# Mutating a minibinder against the ATP synthase epsilon chain

The target is the bacterial epsilon chain, a subunit of ATP synthase. Its binding site is a face of beta strands bordered by loops and a helical stretch, mixing nonpolar and charged side chains.

Target sequence: MLTLEIVTPEGKAYTKEVEDVVLPTAEGEIDILPGHQPLITVIEAGEVQAGTGSGREFLAVDKGFARVLGDAVSVLTEGAIDVAEIDLSQVEEAQKRAEEALERAKNEKMDPAEIEKLEAVARFAIAQQLVKKRR

Starting binder, 80 residues: PSVEELYRELKEEAYEILKKELGDGVEEGVETLVQMFKEGASREEVGEYLFVKYQGKPVENIARAYKEVMEAMIRARRLM

Here is the predicted structure of the unmutated complex.
């Protein structure tokens, strides 16, 4: 068994004992099984899958990092949400608001940090929609 | 405030953050973070550094340190 923790700066978004974890890396999806050698990798915005005794669970994650060490799989990401909890209407609206704010920023002086935050909101909203529509 | 005062204040803040979340022996990490700030390191580079440097620490503590350091860097950048 692996212990999967998905953590955001706001706290722990997911923690569970699982049979495997599929991580979305820049080089494709990788499946982590018990006994996997130590690994640190960048993860892309996309889908984390966890194999449980009752089936598979799916989470949408933002860009981040994953660490495999012993039977612990730790994910540090800016955002994470269980696919079952995604509301497409709300996510589509959040994407639209973020994109509109970014468009206004072209004509105004906006702090680069605020622009980065808005871009992250839009990126994660897109990832959530893609993962939800697949499931 | 002068650029040198901003660097010193960032160093002090980063030390308090890393000490609180990651414990003793964080001086090297603090110096590296200040240097990364001077060089314009991205959010991703800062996150990667902390996640790798402190890979033996609880991931929740690394995440909080990352959030607080990024907030401190953003505040410092706004004052420049």
């Amino acid at each position: 068994m692996l212990t999967l923790e998905i953590v955001t700066p706001e706290g722990k978004a997911y923690t569970k004992e699982v049979e495997d974890v599929v991580l979305p890396t820049a080089e494709g999806e990788i499946d982590i099984l018990p006994g996997h050698q130590p690994l640190i990798t960048v993860i892309e915005a996309g889908e984390v899958q966890a194999g449980t005794g009752s089936g598979r669970e799916f989470l949408a994650v933002d860009k981040g990092f994953a660490r495999v060490l012993g039977d612990a799989v730790s994910v540090l990401t800016e955002g994470a949400i269980d696919v079952a909890e995604i509301d497409l209407s709300q996510v589509e609206e959040a994407q639209k608001r973020a994109e509109e704010a970014l468009e206004r920023a072209k004509n105004e002086k906006m702090d680069p940090a605020e622009i980065e935050k808005l871009e992250a909101v839009a990126r994660f909203a897109i990832a959530q929609q893609l993962v939800k529509k697949r499931r | 405030p002068s650029v040198e005062e901003l660097y010193r204040e960032l160093k002090e803040e980063a030390y308090e953050i890393l000490k609180k979340e990651l414990g003793d022996g964080v001086e090297e990490g603090v110096e590296t973070l200040v240097q990364m700030f001077k060089e314009g390191a991205s959010r991703e580079e800062v996150g990667e550094y902390l996640f790798v440097k402190y890979q033996g620490k609880p991931v929740e503590n690394i995440a909080r340190a990352y959030k607080e350091v990024m907030e401190a860097m953003i505040r410092a950048r706004r004052l420049m």

Every structure and every shift in binding described here comes from computation, not experiment. Each step mutates the template, meaning the best design so far.

## Glutamate 16 to arginine

Is predicted binding up, down or flat after this mutation? Flat. Position 16, in the binder's first helix, makes no lasting target contact with either side chain, which probably explains why reversing its charge matters little. The template stays.

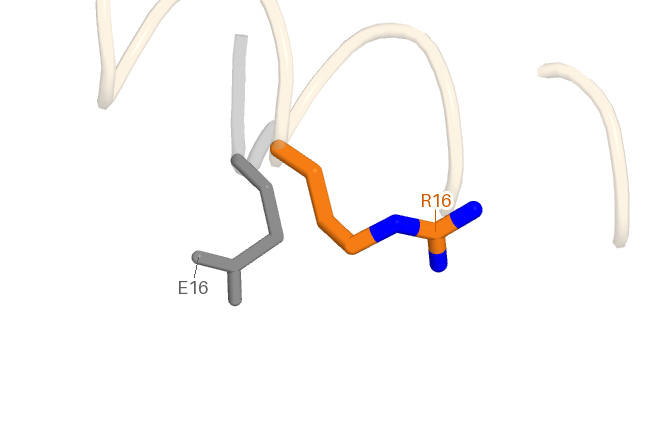
Glutamate 16 to arginine, with the old side chain gray and the new orange; target residues, blue in other close-ups, are too distant to appear. In every panel, a dashed line is a polar contact in that particular model; some don't hold up in repeat predictions, and the text doesn't count them.

## Glutamate 48 to glutamine

Suppose this mutation were present: would the binder be predicted to be poorer? No, about as good as before. Both side chains rest against target Phe65 from helix 3, so the charge seems dispensable. The template keeps Glu48.

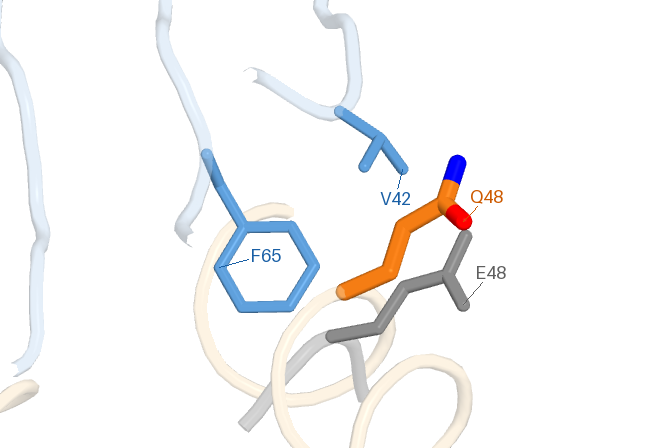
Glutamate 48 to glutamine, beside target Val42 and Phe65.

## Lysine 57 to phenylalanine

Is this variant predicted to improve on the template? Yes, it is an improvement, and it is kept. In the binder's loop, Lys57 makes a backbone hydrogen bond with target Arg67, whereas Phe57 only grazes that residue. The contacts do not explain the gain.

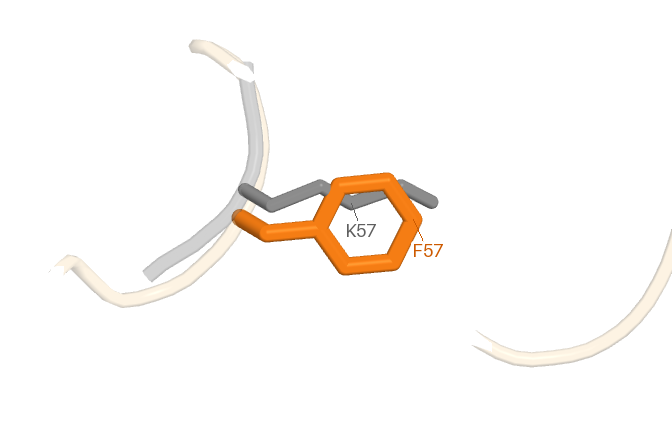
Lysine 57 to phenylalanine, with no target residue near enough to draw.

## Arginine 43 to lysine, tyrosine 54 to aspartate, glutamate 60 to methionine

Would this variant be a stronger or a weaker candidate? Weaker, the prediction suggests, so the template stays. Beforehand, binder Arg43 forms a salt bridge with target Glu78, binder Tyr54 brushes target Arg67, and binder Glu60 lies against target Val7 and Lys12. The variant cannot be placed reliably, and this step alone singles out no mutation.

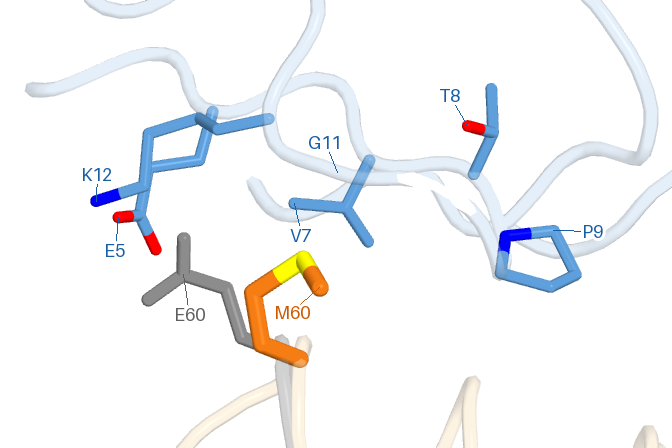
Glutamate 60 to methionine, near target Glu5, Val7 and Lys12.

## Arginine 43 to lysine

So if I introduce only this mutation, does predicted binding go down? Yes, it drops, and no dependable binding position emerges. Lysine keeps the charge, but arginine's longer reach and broader tip may better suit the bridge from helix 3 to target Glu78. Arg43 stays.

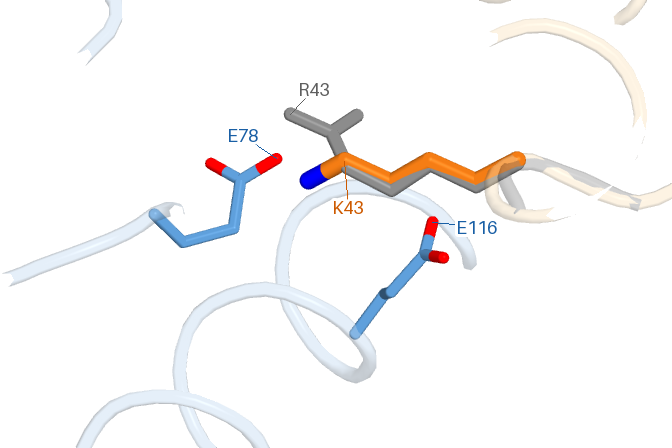
Arginine 43 to lysine, overlaid on the earlier pose, with target Glu78 and Glu116.

## Phenylalanine 51 to tyrosine

Does this mutation strengthen or weaken the modelled complex? It weakens it greatly and is discarded. From helix 3, binder Phe51 nestles among target Ile40, Phe65, Ala66, Arg67 and Leu76. Tyrosine's added hydroxyl may lack room or a hydrogen-bond partner in this largely nonpolar patch, though the variant's placement is too uncertain to tell.

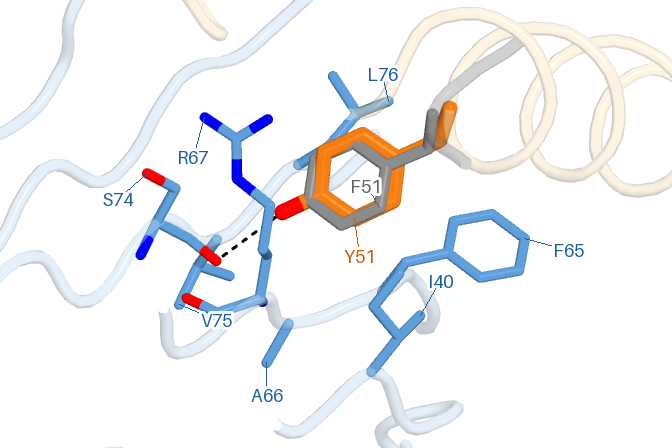
Phenylalanine 51 to tyrosine, among target Ile40, Phe65, Arg67 and Leu76.

## Glutamine 55 to glutamate

Up, down or flat: where does predicted binding go? Down. Gln55, in the binder's loop, makes a backbone hydrogen bond with target Arg67, while the variant has no trustworthy pose. Glutamate could in principle keep a backbone bond, so the loss is unexplained. Gln55 remains.

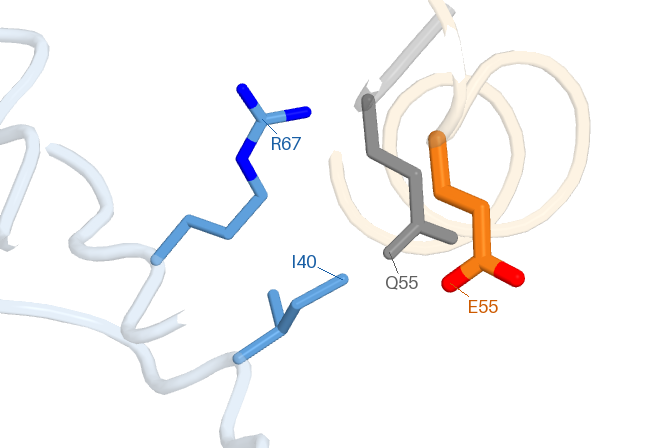
Glutamine 55 to glutamate, beside target Ile40 and Arg67.

## Glutamate 44 to serine, valine 52 to glutamate, lysine 67 to arginine

Suppose all three were present: would we expect a poorer binder? Yes, a far poorer one, with no reliable placement, so none is kept. In the template, Glu44 and Lys67 form salt bridges with target Lys63 and Glu10 respectively, and binder Val52 touches target Ile40. Removing a bridge or putting charge against isoleucine could each hurt, but the effects cannot be separated.

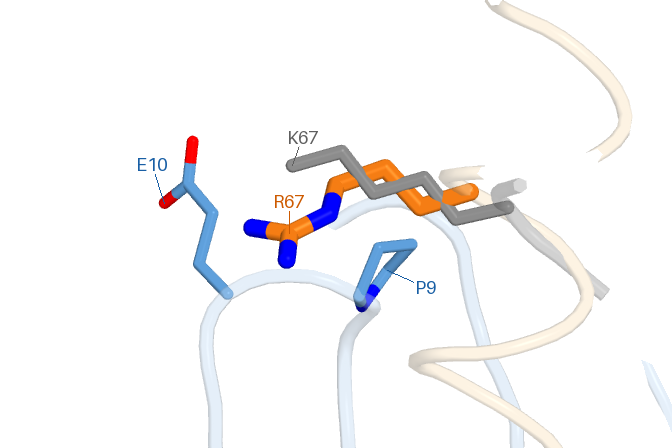
Lysine 67 to arginine, near target Pro9 and Glu10.

## Valine 59 to phenylalanine

Is this variant predicted to be an advance on the template? Yes, an improvement, and it carries forward. In helix 4, binder Val59 touches target Glu5, Val7 and Ser74. The larger ring instead meets target Arg67, Ser74, Val75 and Leu76, plausibly covering the strands better. Other contacts rearrange too, with binder Arg43 switching from target Glu78 to Glu116.

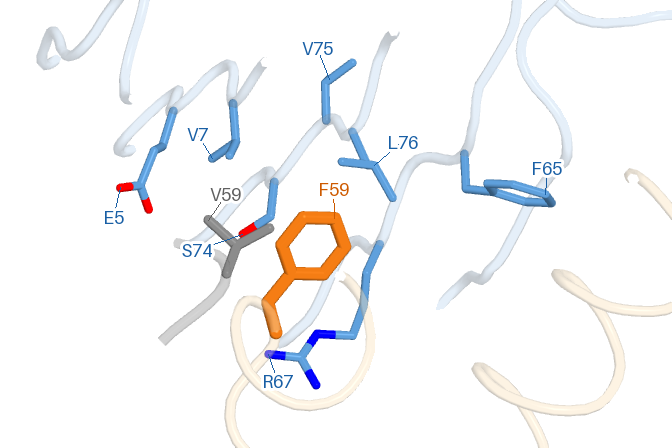
Valine 59 to phenylalanine, with target Val7, Arg67, Ser74 and Leu76.

## Glycine 47 to methionine

Would this make a stronger or a weaker candidate? Much weaker, by prediction, so the template stays. In helix 3, binder Gly47 hardly reaches target Phe65, while methionine presses against target Gly64, Phe65, Leu76 and Glu78. Meanwhile binder Glu44 and Val52 lose contact with target Val42 and Ile40, and binder Arg43 returns to target Glu78. The added bulk may disturb how this template sits.

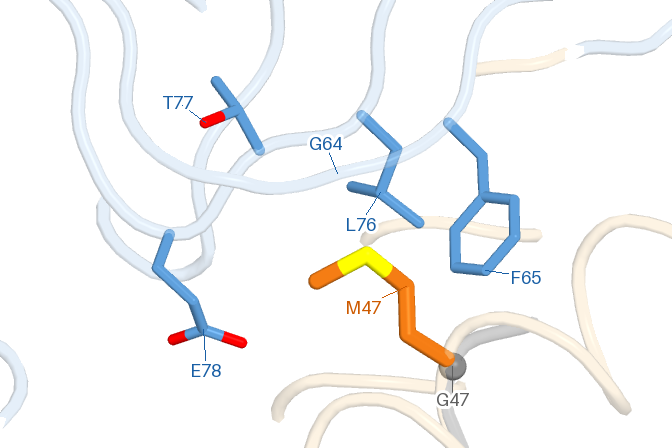
Glycine 47 to methionine, with the old binder overlaid on the new pose, near target Phe65, Leu76 and Glu78.

## Alanine 14 to leucine, lysine 67 to glutamate

If I introduce this pair, does predicted binding fall? No, it rises sharply, and both join the template. Position 14, in helix 1, has no persistent target contact before or after. In helix 4, binder Lys67 skims target Pro9, and its replacement skims target Pro9 and Leu76. These contacts do not explain the gain, and neither mutation can be credited alone.

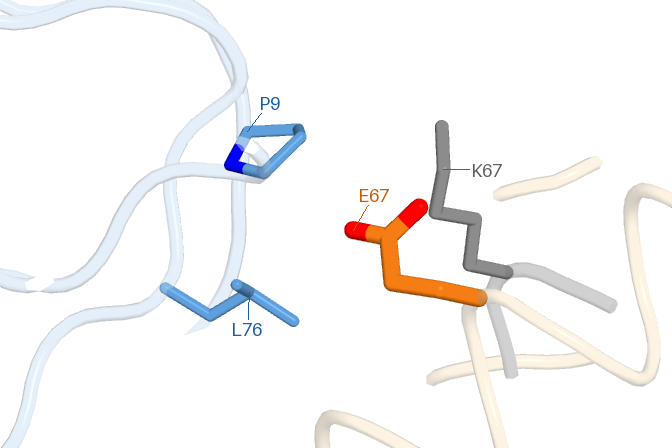
Lysine 67 to glutamate, beside target Pro9 and Leu76.

## Arginine 43 to glutamate, phenylalanine 59 to aspartate

Does this pair strengthen or weaken the predicted complex? It weakens it severely, leaving no credible pose, and is dropped. Binder Glu43 would probably repel target Glu116, the arginine's partner, while binder Asp59 puts a charge where the ring lay against target Val75 and Leu76. Either could be costly.

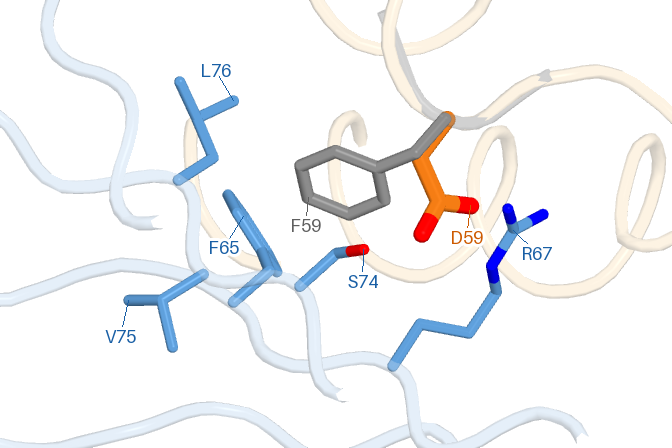
Phenylalanine 59 to aspartate, overlaid on the earlier pose, with target Arg67, Val75 and Leu76.

## Phenylalanine 59 to valine

Is computed binding up, down or flat after this reversal? Far down, with the binder's placement uncertain. Valine presumably cannot replace the ring's contacts with target Arg67, Val75 and Leu76 in this template, which keeps Phe59.

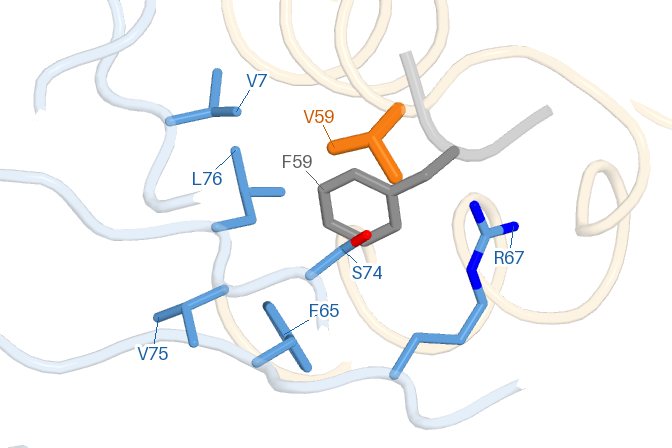
Phenylalanine 59 to valine, near target Val7, Arg67, Val75 and Leu76.

## Glycine 47 to methionine, alongside Leu14 and Glu67

Suppose the current template carried this mutation: would it be a poorer binder in the model? Yes, far poorer. Glycine's faint contact with target Phe65 gives way to a complex that cannot be modelled confidently, again suggesting that this arrangement tolerates bulk poorly. The template is unchanged.

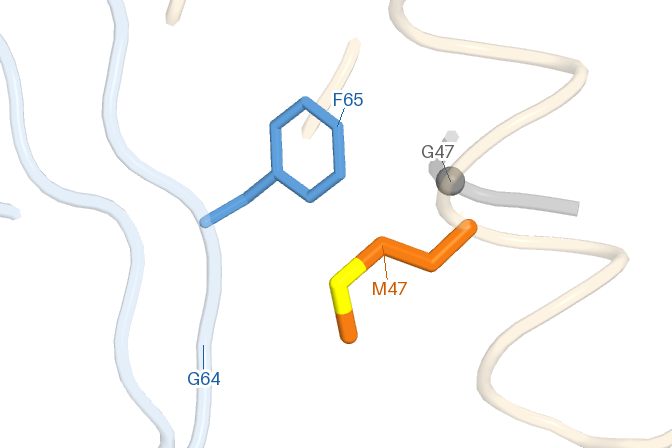
Glycine 47 to methionine, beside target Gly64 and Phe65.

## Glycine 47 to methionine, phenylalanine 59 to valine, glutamate 67 to lysine

Is this combination predicted to improve on the template? Yes, greatly, and it becomes the template. The binder shifts, and its Met47 now lies against target Phe65, Leu76, Thr77 and Glu78. Binder Val59 returns to target Glu5 and Val7 while keeping Ser74, and binder Lys67 rests on target Pro9 and bridges to Glu10.

The first two mutations are each very damaging alone. Perhaps Met47 and Phe59, which both reach target Leu76, favor incompatible positions of the binder, and valine lets methionine settle. Lysine's share is not isolated.

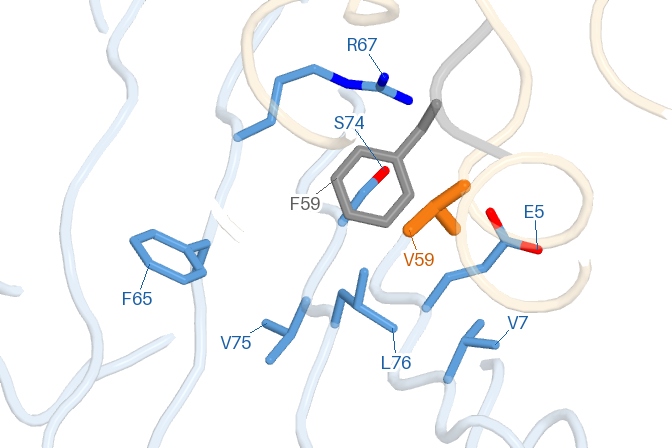
Phenylalanine 59 to valine, with target Glu5, Val7, Ser74 and Leu76.

## Alanine 63 to arginine

Would this variant be a stronger or a weaker candidate? Neither; it is predicted to be about equivalent and is not kept. In helix 4, binder Ala63 touches target Val7. Arginine also reaches target Thr8, Pro9, Gly11 and Leu76, and hydrogen-bonds to the Pro9 backbone. However, binder Glu60 loses its salt bridge with target Lys12, possibly offsetting these gains.

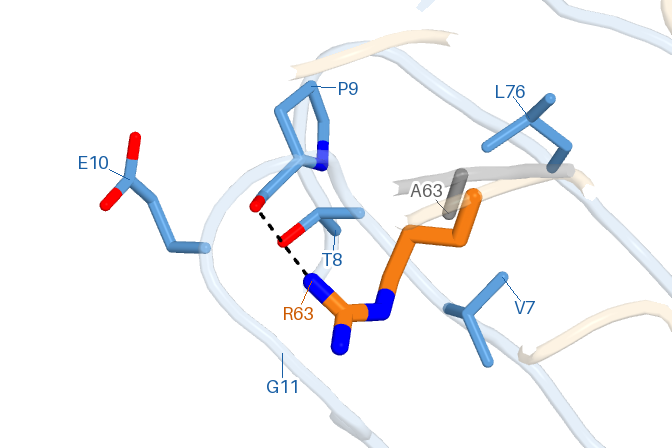
Alanine 63 to arginine, near target Val7, Pro9 and Leu76.

## The resulting design and what the target wants

The best design carries alanine 14 to leucine, glycine 47 to methionine and lysine 57 to phenylalanine, and is predicted to bind far better than the start.

Final sequence: PSVEELYRELKEELYEILKKELGDGVEEGVETLVQMFKEGASREEVMEYLFVKYQGFPVENIARAYKEVMEAMIRARRLM

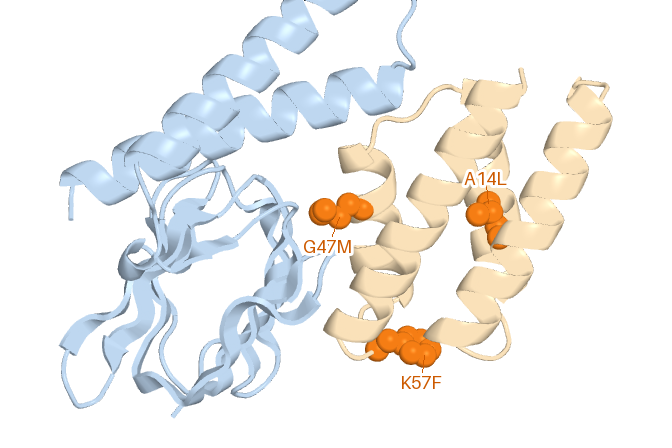
The final complex, with the target pale blue, the binder pale orange and the side chains changed from the start as orange spheres.

The predictions favor a nonpolar center, with binder Phe51 and Met47 covering target Phe65 and Leu76. Sizes at binder positions 47 and 59 appear linked: glycine does better with phenylalanine, while methionine succeeds with valine, in a design that also has Lys67.

Around this center, the favored model pairs charges: binder Arg43, Glu44, Glu60, Lys67 and Arg78 meet target Glu78, Lys63, Lys12, Glu10 and Glu114, respectively. Binder Tyr66 hydrogen-bonds to target Glu78, and binder Gln55 and Phe57 make backbone hydrogen bonds with target Arg67.

In the binder, the predictions argue against tyrosine at 51, lysine at 43, glutamate at 55, and Met47 together with Phe59. Acidic residues at 43, 52 and 59 are also suspect, though they appear only in combined mutations.